# Mutations in a minibinder against ribosome-binding factor A

The target was bacterial ribosome-binding factor A.

Target sequence: MASSHRVGRVRETLMREFSDIVRGLKDPRVRFVTVVDTDVSPDLRYATMYVSVIGSEEARIGATKALQGATAYIRREVARRLPMRYVPEISVTYDETAERAARLTLLIDRANAGESTAVEDAESPS

Starting binder sequence: PLAAYVSEEQRRDYRREADNPEPGPGMDPRTLRDYRRTARAVLRNDFRAAERYLERVLRRLAQ

Computed backbone of the complex, before any changes:
């Protein structure tokens, strides 16, 4: 089992790498996808990418399917970028809770107060 | 309906693409124009317009 500090660092590193990798995908279905959170299992074997997208339910399904179809590519990119002994298996989940939180944050974000990519801890000031 | 999770890095990418887009693979000029409109709408937080333009892009690419 990895320590909680190591799991936290891996989670933060994967969050950054997932965001960068997704931003590099050229599929129009995923160009306006945001990686809003990442979870990593305590043994570092599984990672879940939480995403949100603009658009209709059809666009959300399409984006999720496109990313799910790209998980092998994403995992290979992680392996190339990070010196990990075992790259976690990657799953993609659409996060409706993140969408609700984003709407509340938009109402608050009147001054472009540098919202961070670590949005989960910064976004829960309800 | 979704806005606040567009990071500053994403906004910089969209700004770059809206001003100096490289031709996307397989995008004709009309589709590229609506893609740029989507990016610009996101930049001004007009997510209803962004959704409309993006739906046009996706419909054209499905044909």
């Amino acid at each position: 089992m990895a320590s909680s500090h190591r799991v936290g660092r891996v989670r933060e590193t994967l969050m950054r790498e997932f965001s960068d990798i997704v931003r590099g995908l050229k599929d129009p279905r995923v160009r306006f996808v945001t990686v809003v959170d990442t979870d990593v299992s305590p043994d570092l074997r599984y990672a879940t990418m939480y995403v949100s997208v603009i658009g209709s339910e059809e666009a959300r399904i399409g984006a999720t399917k496109a990313l799910q179809g790209a998980t092998a590519y994403i995992r290979r990119e992680v392996a190339r970028r990070l010196p990990m002994r075992y790259v976690p298996e990657i799953s993609v989940t659409y996060d409706e809770t993140a969408e609700r939180a984003a709407r509340l944050t938009l109402l608050i974000d009147r001054a472009n107060a540098g919202e961070s990519t670590a949005v989960e801890d910064a976004e829960s000031p309800s | 309906p979704l806005a606040a999770y567009v990071s500053e890095e994403q906004r910089r990418d969209y700004r770059r693409e809206a001003d100096n887009p490289e031709p996307g693979p397989g995008m004709d000029p009309r589709t590229l124009r609506d893609y740029r409109r989507t990016a610009r709408a996101v930049l001004r937080n007009d997510f209803r317009a962004a959704e409309r333009y993006l739906e046009r892009v996706l419909r054209r690419l499905a044909q």

All structures and outcomes described here were computed predictions, not measurements.

## Round 1: Glu55Asp

Glu55, in the binder's third helix, only grazed target Ser56. With its mutation to aspartate, predicted affinity rose, and the change was kept. Asp55 formed a hydrogen bond to Ser56, while the binder shifted and its Leu54 lost contact with target Ile54. The shorter side chain probably placed its carboxylate better for the serine.

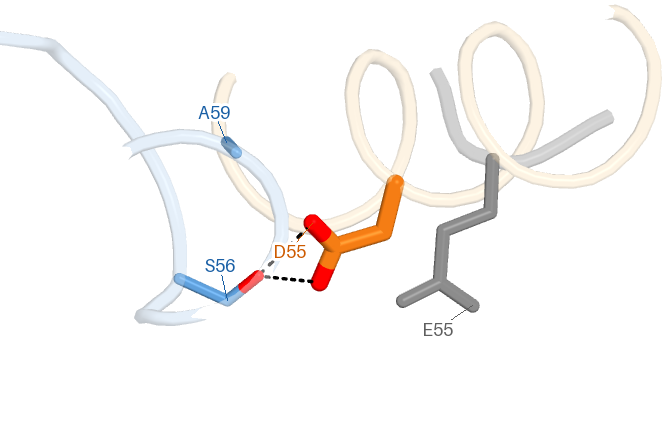
Glu55Asp is shown with the old side chain in gray, the new one in orange, and target Ser56 and Ala59 in blue. Here and below, any dashes link polar atoms that lie close in one sampled model; the text follows the consensus of the predictions, so the two can differ.

## Round 2: Gln10His, Asp13Gln and Tyr14Asp

Three mutations altered the binder's first helix. Gln10 had touched target Arg23 and hydrogen-bonded to Thr34 and the Val33 backbone, while Asp13 formed a salt bridge with Arg23. Binder Tyr14 had lain against target Arg31 and Phe32, bonding to the Arg31 backbone.

The variant's predicted binding fell far short of the best design so far. No reliable complex emerged. Disturbing so many polar contacts may have been responsible, but no single mutation could be blamed.

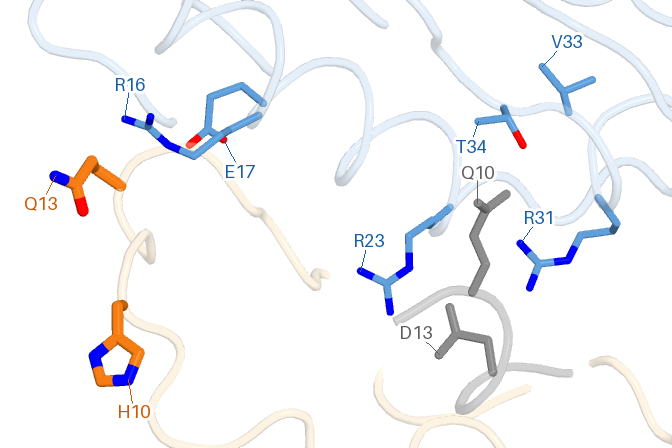
Gln10His and Asp13Gln are overlaid on the earlier pose, near target Arg23, Arg31, Val33 and Thr34.

## Round 3: Val6Leu, Glu17Gln and Asp55Ser

In the binder, loop residue Val6 brushed target Ile54, first-helix Glu17 paired with target Arg31, and Asp55 bonded to target Ser56. Together, their mutations were expected to weaken binding greatly. The binder could not be placed with confidence. Removing two interacting carboxylates was a plausible cause, though neither was tested alone.

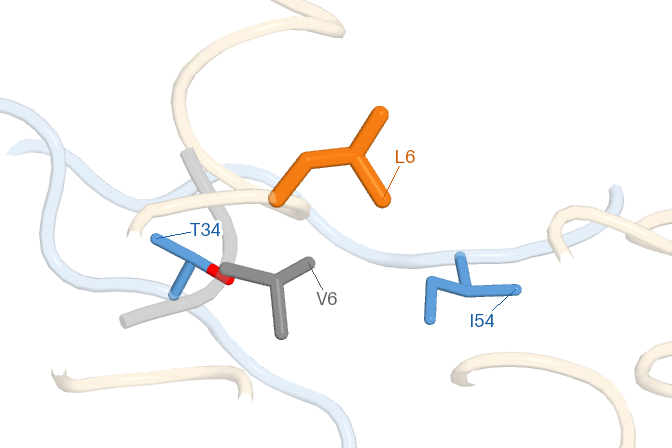
Val6Leu is shown with target Thr34 and Ile54.

## Round 4: Leu2Phe, Glu51Gln and Leu58Val

Leu2, in the binder's opening loop, scarcely reached target Ser52. In the third helix, Glu51 rested against target Gly55 and Ser56, and Leu58 against target Arg29 and Ala59. Per the model, the three mutations probably did not alter affinity, and they were not kept.

Phe2 skimmed target Ser52, Val53, Ile54 and Glu99, while Gln51 retained only Gly55 and Val58 only Ala59. Binder Asp55 gained packing and a backbone hydrogen bond with Ser56, so small gains and losses may have cancelled.

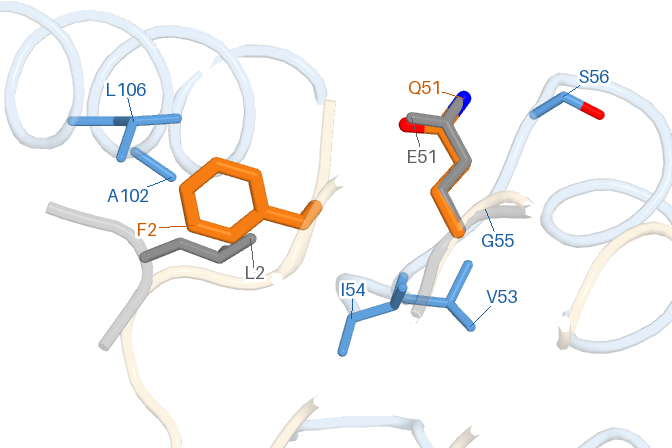
Leu2Phe and Glu51Gln appear near target Val53, Ile54, Gly55 and Ser56, with the old binder overlaid on the new pose.

## Round 5: Glu51Asn

Binder Glu51, lying against target Gly55 and Ser56, became asparagine. In simulations, the variant bound far less favorably than the best design so far, and its placement was uncertain. Since neutral glutamine had been tolerated alongside other mutations, lost reach seemed a likelier cause than lost charge.

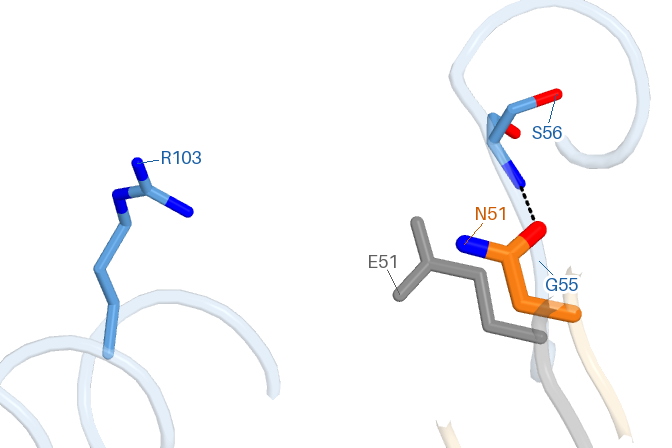
Glu51Asn is shown with target Gly55, Ser56 and Arg103.

## Round 6: Glu51Tyr

The same glutamate beside target Gly55 and Ser56 was changed to tyrosine. The predicted strength of binding shrank. No dependable pose was available to explain this, although a rigid ring might suit that target loop less well than a flexible chain.

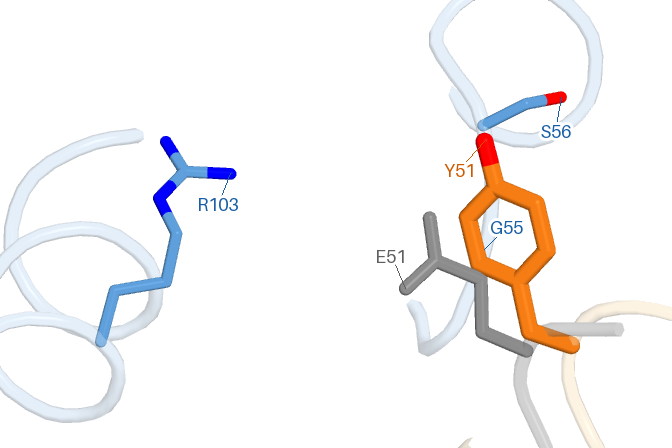
Glu51Tyr is shown with target Gly55, Ser56 and Arg103.

## Round 7: Ala39Met

Ala39, in the binder's second helix, touched target Phe32. With methionine in its place, predicted affinity rose sharply, and the mutation joined Asp55 in the best design so far. Met39 had the same partner, but its longer, pliable, nonpolar side chain probably covered the aromatic ring more fully than a methyl group could.

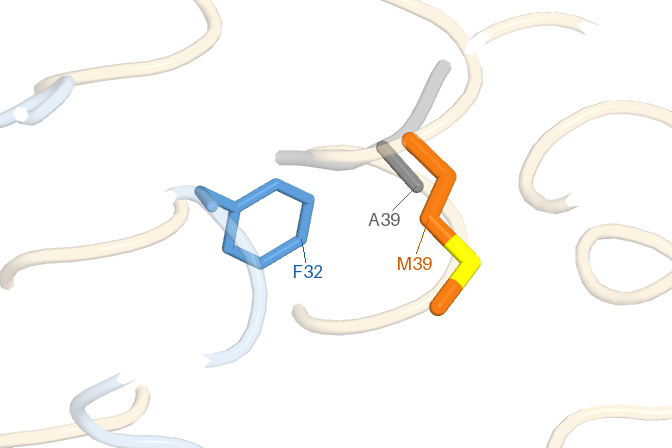
Ala39Met is shown with target Phe32.

## Round 8: Leu58Glu

Binder Leu58, which leaned on target Arg29 and Ala59, became glutamate. In modelled binding, the variant greatly underperformed the best design so far. The pose shifted, and Glu58 retained only Ala59. Valine had also lost Arg29 without an evident penalty in round 4, so the likelier cost was placing a charge where a nonpolar group had been.

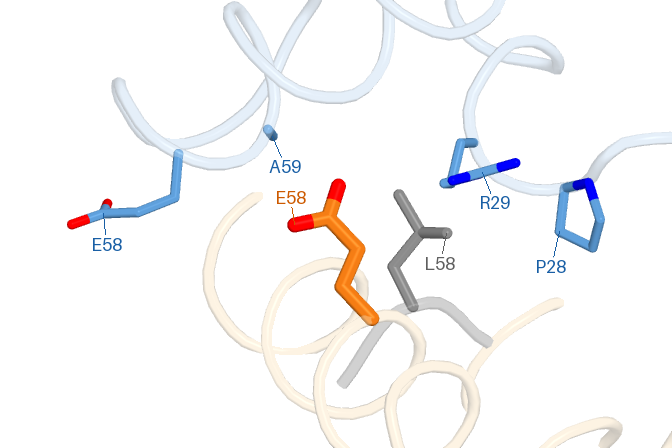
Leu58Glu is shown with target Pro28, Arg29, Glu58 and Ala59.

## Round 9: Glu22Asn

Glu22, in a binder loop, formed a salt bridge with target Lys26. Its mutation to asparagine was expected to leave binding about unchanged, and was not retained. Asn22 made only glancing contact with the lysine, suggesting that the bridge had contributed little, as is common for ion pairs exposed to water.

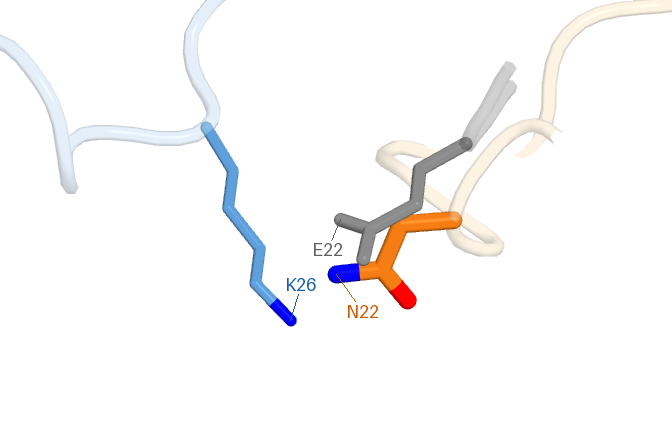
Glu22Asn is shown with target Lys26.

## Round 10: Tyr35Gln

Tyr35, in the binder's second helix, lay against target Pro28, Arg31 and Phe32. According to the model, glutamine here probably made little difference to affinity, and tyrosine stayed. Gln35 preserved only the Phe32 contact, so the other two appeared dispensable.

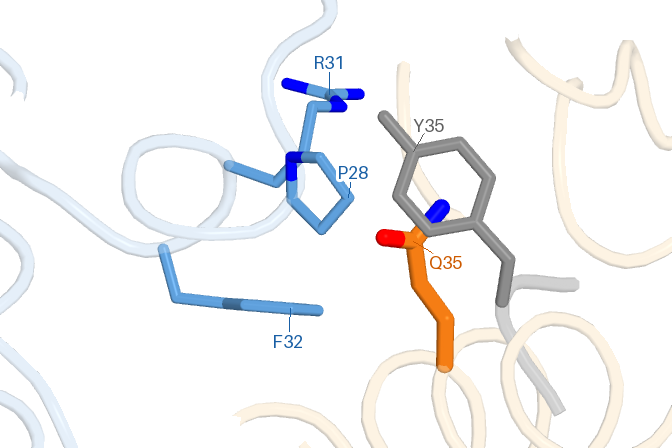
Tyr35Gln is shown with target Pro28, Arg31 and Phe32.

## Round 11: Asp13Phe

Binder Asp13, the salt-bridge partner of target Arg23, became phenylalanine. The simulated variant bound much less favorably than the best design so far. No trustworthy arrangement of the complex was found. A bulky, uncharged ring could not reproduce the ion pair, whose loss may also have contributed in round 2.

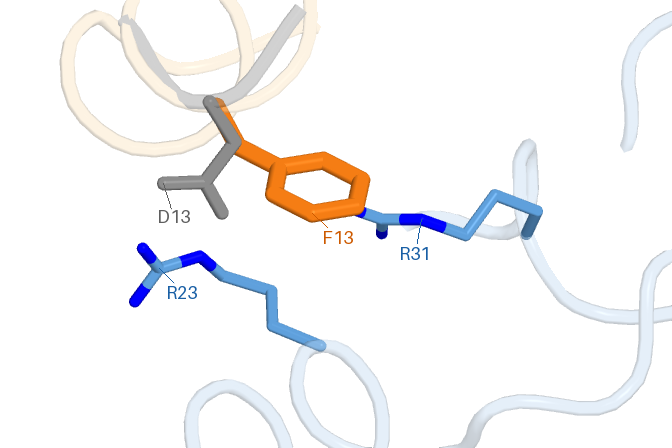
Asp13Phe is overlaid on the earlier pose, with target Arg23 and Arg31.

## Round 12: Ala50Met

Ala50, in the binder's third helix, just reached target Ile54. On mutation to methionine, the predicted strength of binding persisted, and the change was not adopted. Met50 settled against target Phe32 and Ile54, and binder Leu2 gained target Ala102, but binder Met27 lost target Pro28. These changes may have offset one another.

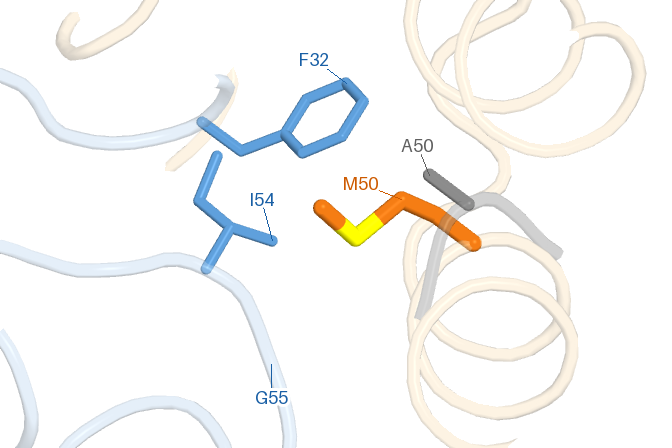
Ala50Met is shown with target Phe32, Ile54 and Gly55.

## Round 13: Glu51Tyr

Tyrosine again replaced Glu51, which touched target Gly55 in the binder now carrying Met39. Predicted affinity fell. This time Tyr51 could be located, against target Ile54 and Gly55, but those contacts did not explain the decline.

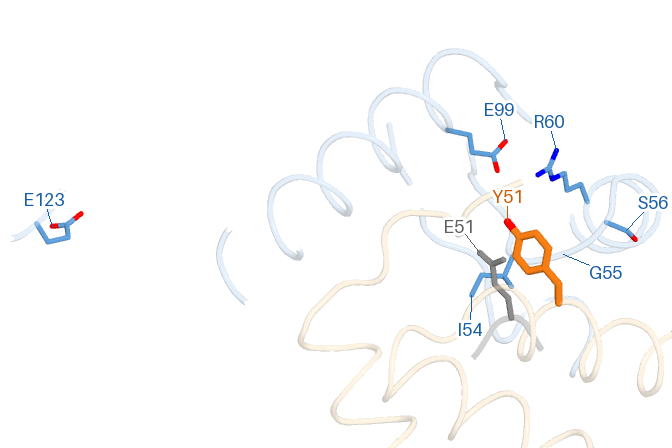
Glu51Tyr is shown with target residues including Ile54, Gly55 and Ser56.

## Round 14: Leu2Tyr, Asn20Asp and Leu54Tyr

Binder loop residues Leu2 and Asn20 had no lasting target contacts, while third-helix Leu54 touched target Phe32. With all three mutated, the variant outperformed the best design so far in predicted binding and replaced it.

Tyr2 lay along target Phe32, Ser52, Val53 and Ile54, hydrogen-bonding to the backbone of all but Val53. Tyr54 contacted target Phe32 and Ile54 and bonded to the backbone of Pro28 and Arg29. Binder Tyr5 gained contact with target Thr34, while Asp20 found no steady partner. The tyrosines plausibly helped by combining aromatic packing with hydrogen bonding, but no mutation was isolated.

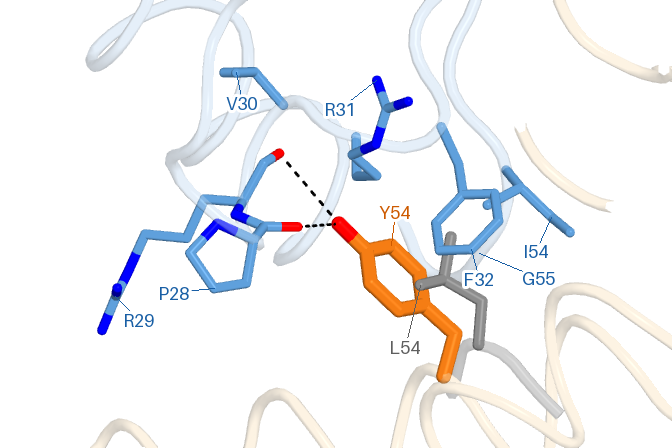
Leu54Tyr is shown with target residues including Pro28, Arg29, Phe32 and Ile54.

## Round 15: Ala62Glu

Ala62, near the end of the binder's third helix, made no consistent target contact. Glutamate here was expected to leave binding much as it was, and was not kept. Glu62 merely brushed target Arg29, apparently too loosely to benefit from the opposite charge. Binder Tyr2 also lost its bond to target Phe32 and its packing against Ser52 and Val53.

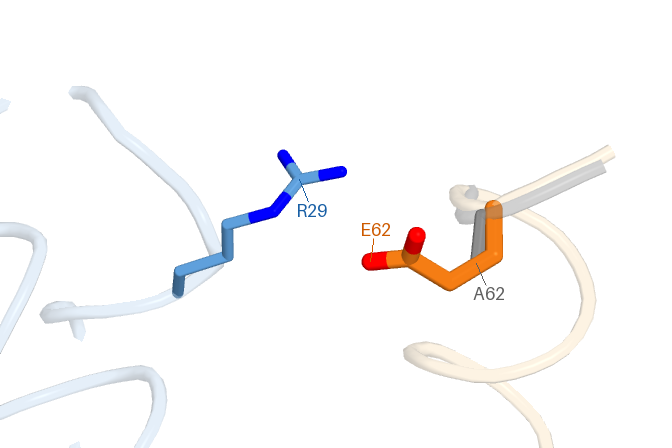
Ala62Glu is shown with target Arg29.

## Round 16: Tyr5Ala

Tyr5, in the binder's opening loop, covered target Thr34, Val36 and Ser52. Per the model, trimming it to alanine probably did not alter affinity, and tyrosine remained. Ala5 made a backbone hydrogen bond to Thr34, while binder Tyr2 lost the same contacts as in round 15. The backbone interaction may have made the ring unnecessary.

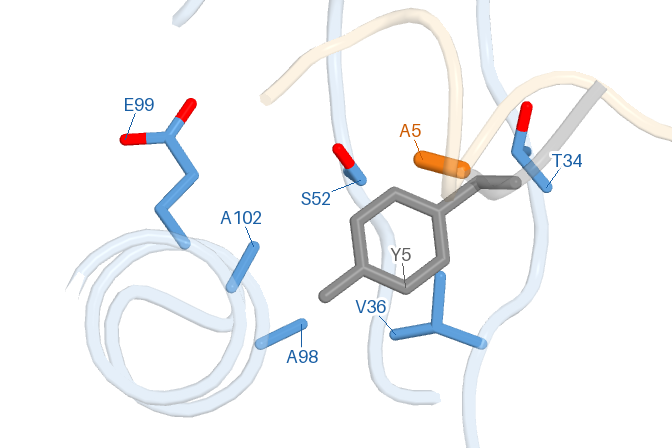
Tyr5Ala is shown with target residues including Thr34, Val36 and Ser52.

## The resulting design

The best design overall came from round 14 and carried Leu2Tyr, Asn20Asp, Ala39Met, Leu54Tyr and Glu55Asp. It had a confidently modelled interface and was predicted to bind far better than the starting binder.

Final sequence: PYAAYVSEEQRRDYRREADDPEPGPGMDPRTLRDYRRTMRAVLRNDFRAAERYYDRVLRRLAQ

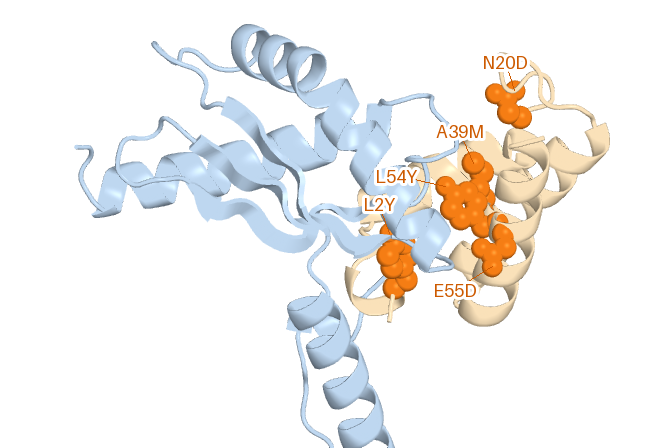
The final complex is shown with the target in pale blue, the binder in pale orange, and side chains changed from the start as orange spheres.

## What the target wants from a binder

The predictions favored nonpolar enclosure of target Phe32, to which binder Tyr2, Tyr14, Tyr35, Thr38, Met39, Val42 and Tyr54 all contributed. Methionine at 39 gave the clearest single gain, although another at 50 added nothing evident. Tyrosines at 2 and 54, able to reach the target backbone, were favored as part of a joint change with Asp20.

Among polar contacts, they favored a short aspartate at binder position 55 for target Ser56 and retention of Asp13 for target Arg23. The case for keeping binder Gln10, Tyr14 and Glu17 rested on their contacts and on combined mutations. Binder positions 5, 22, 35 and 62 tolerated the replacements tried.

The predictions argued against phenylalanine at binder position 13, asparagine or tyrosine in place of the long, flexible Glu51, and a negative charge in place of the nonpolar Leu58.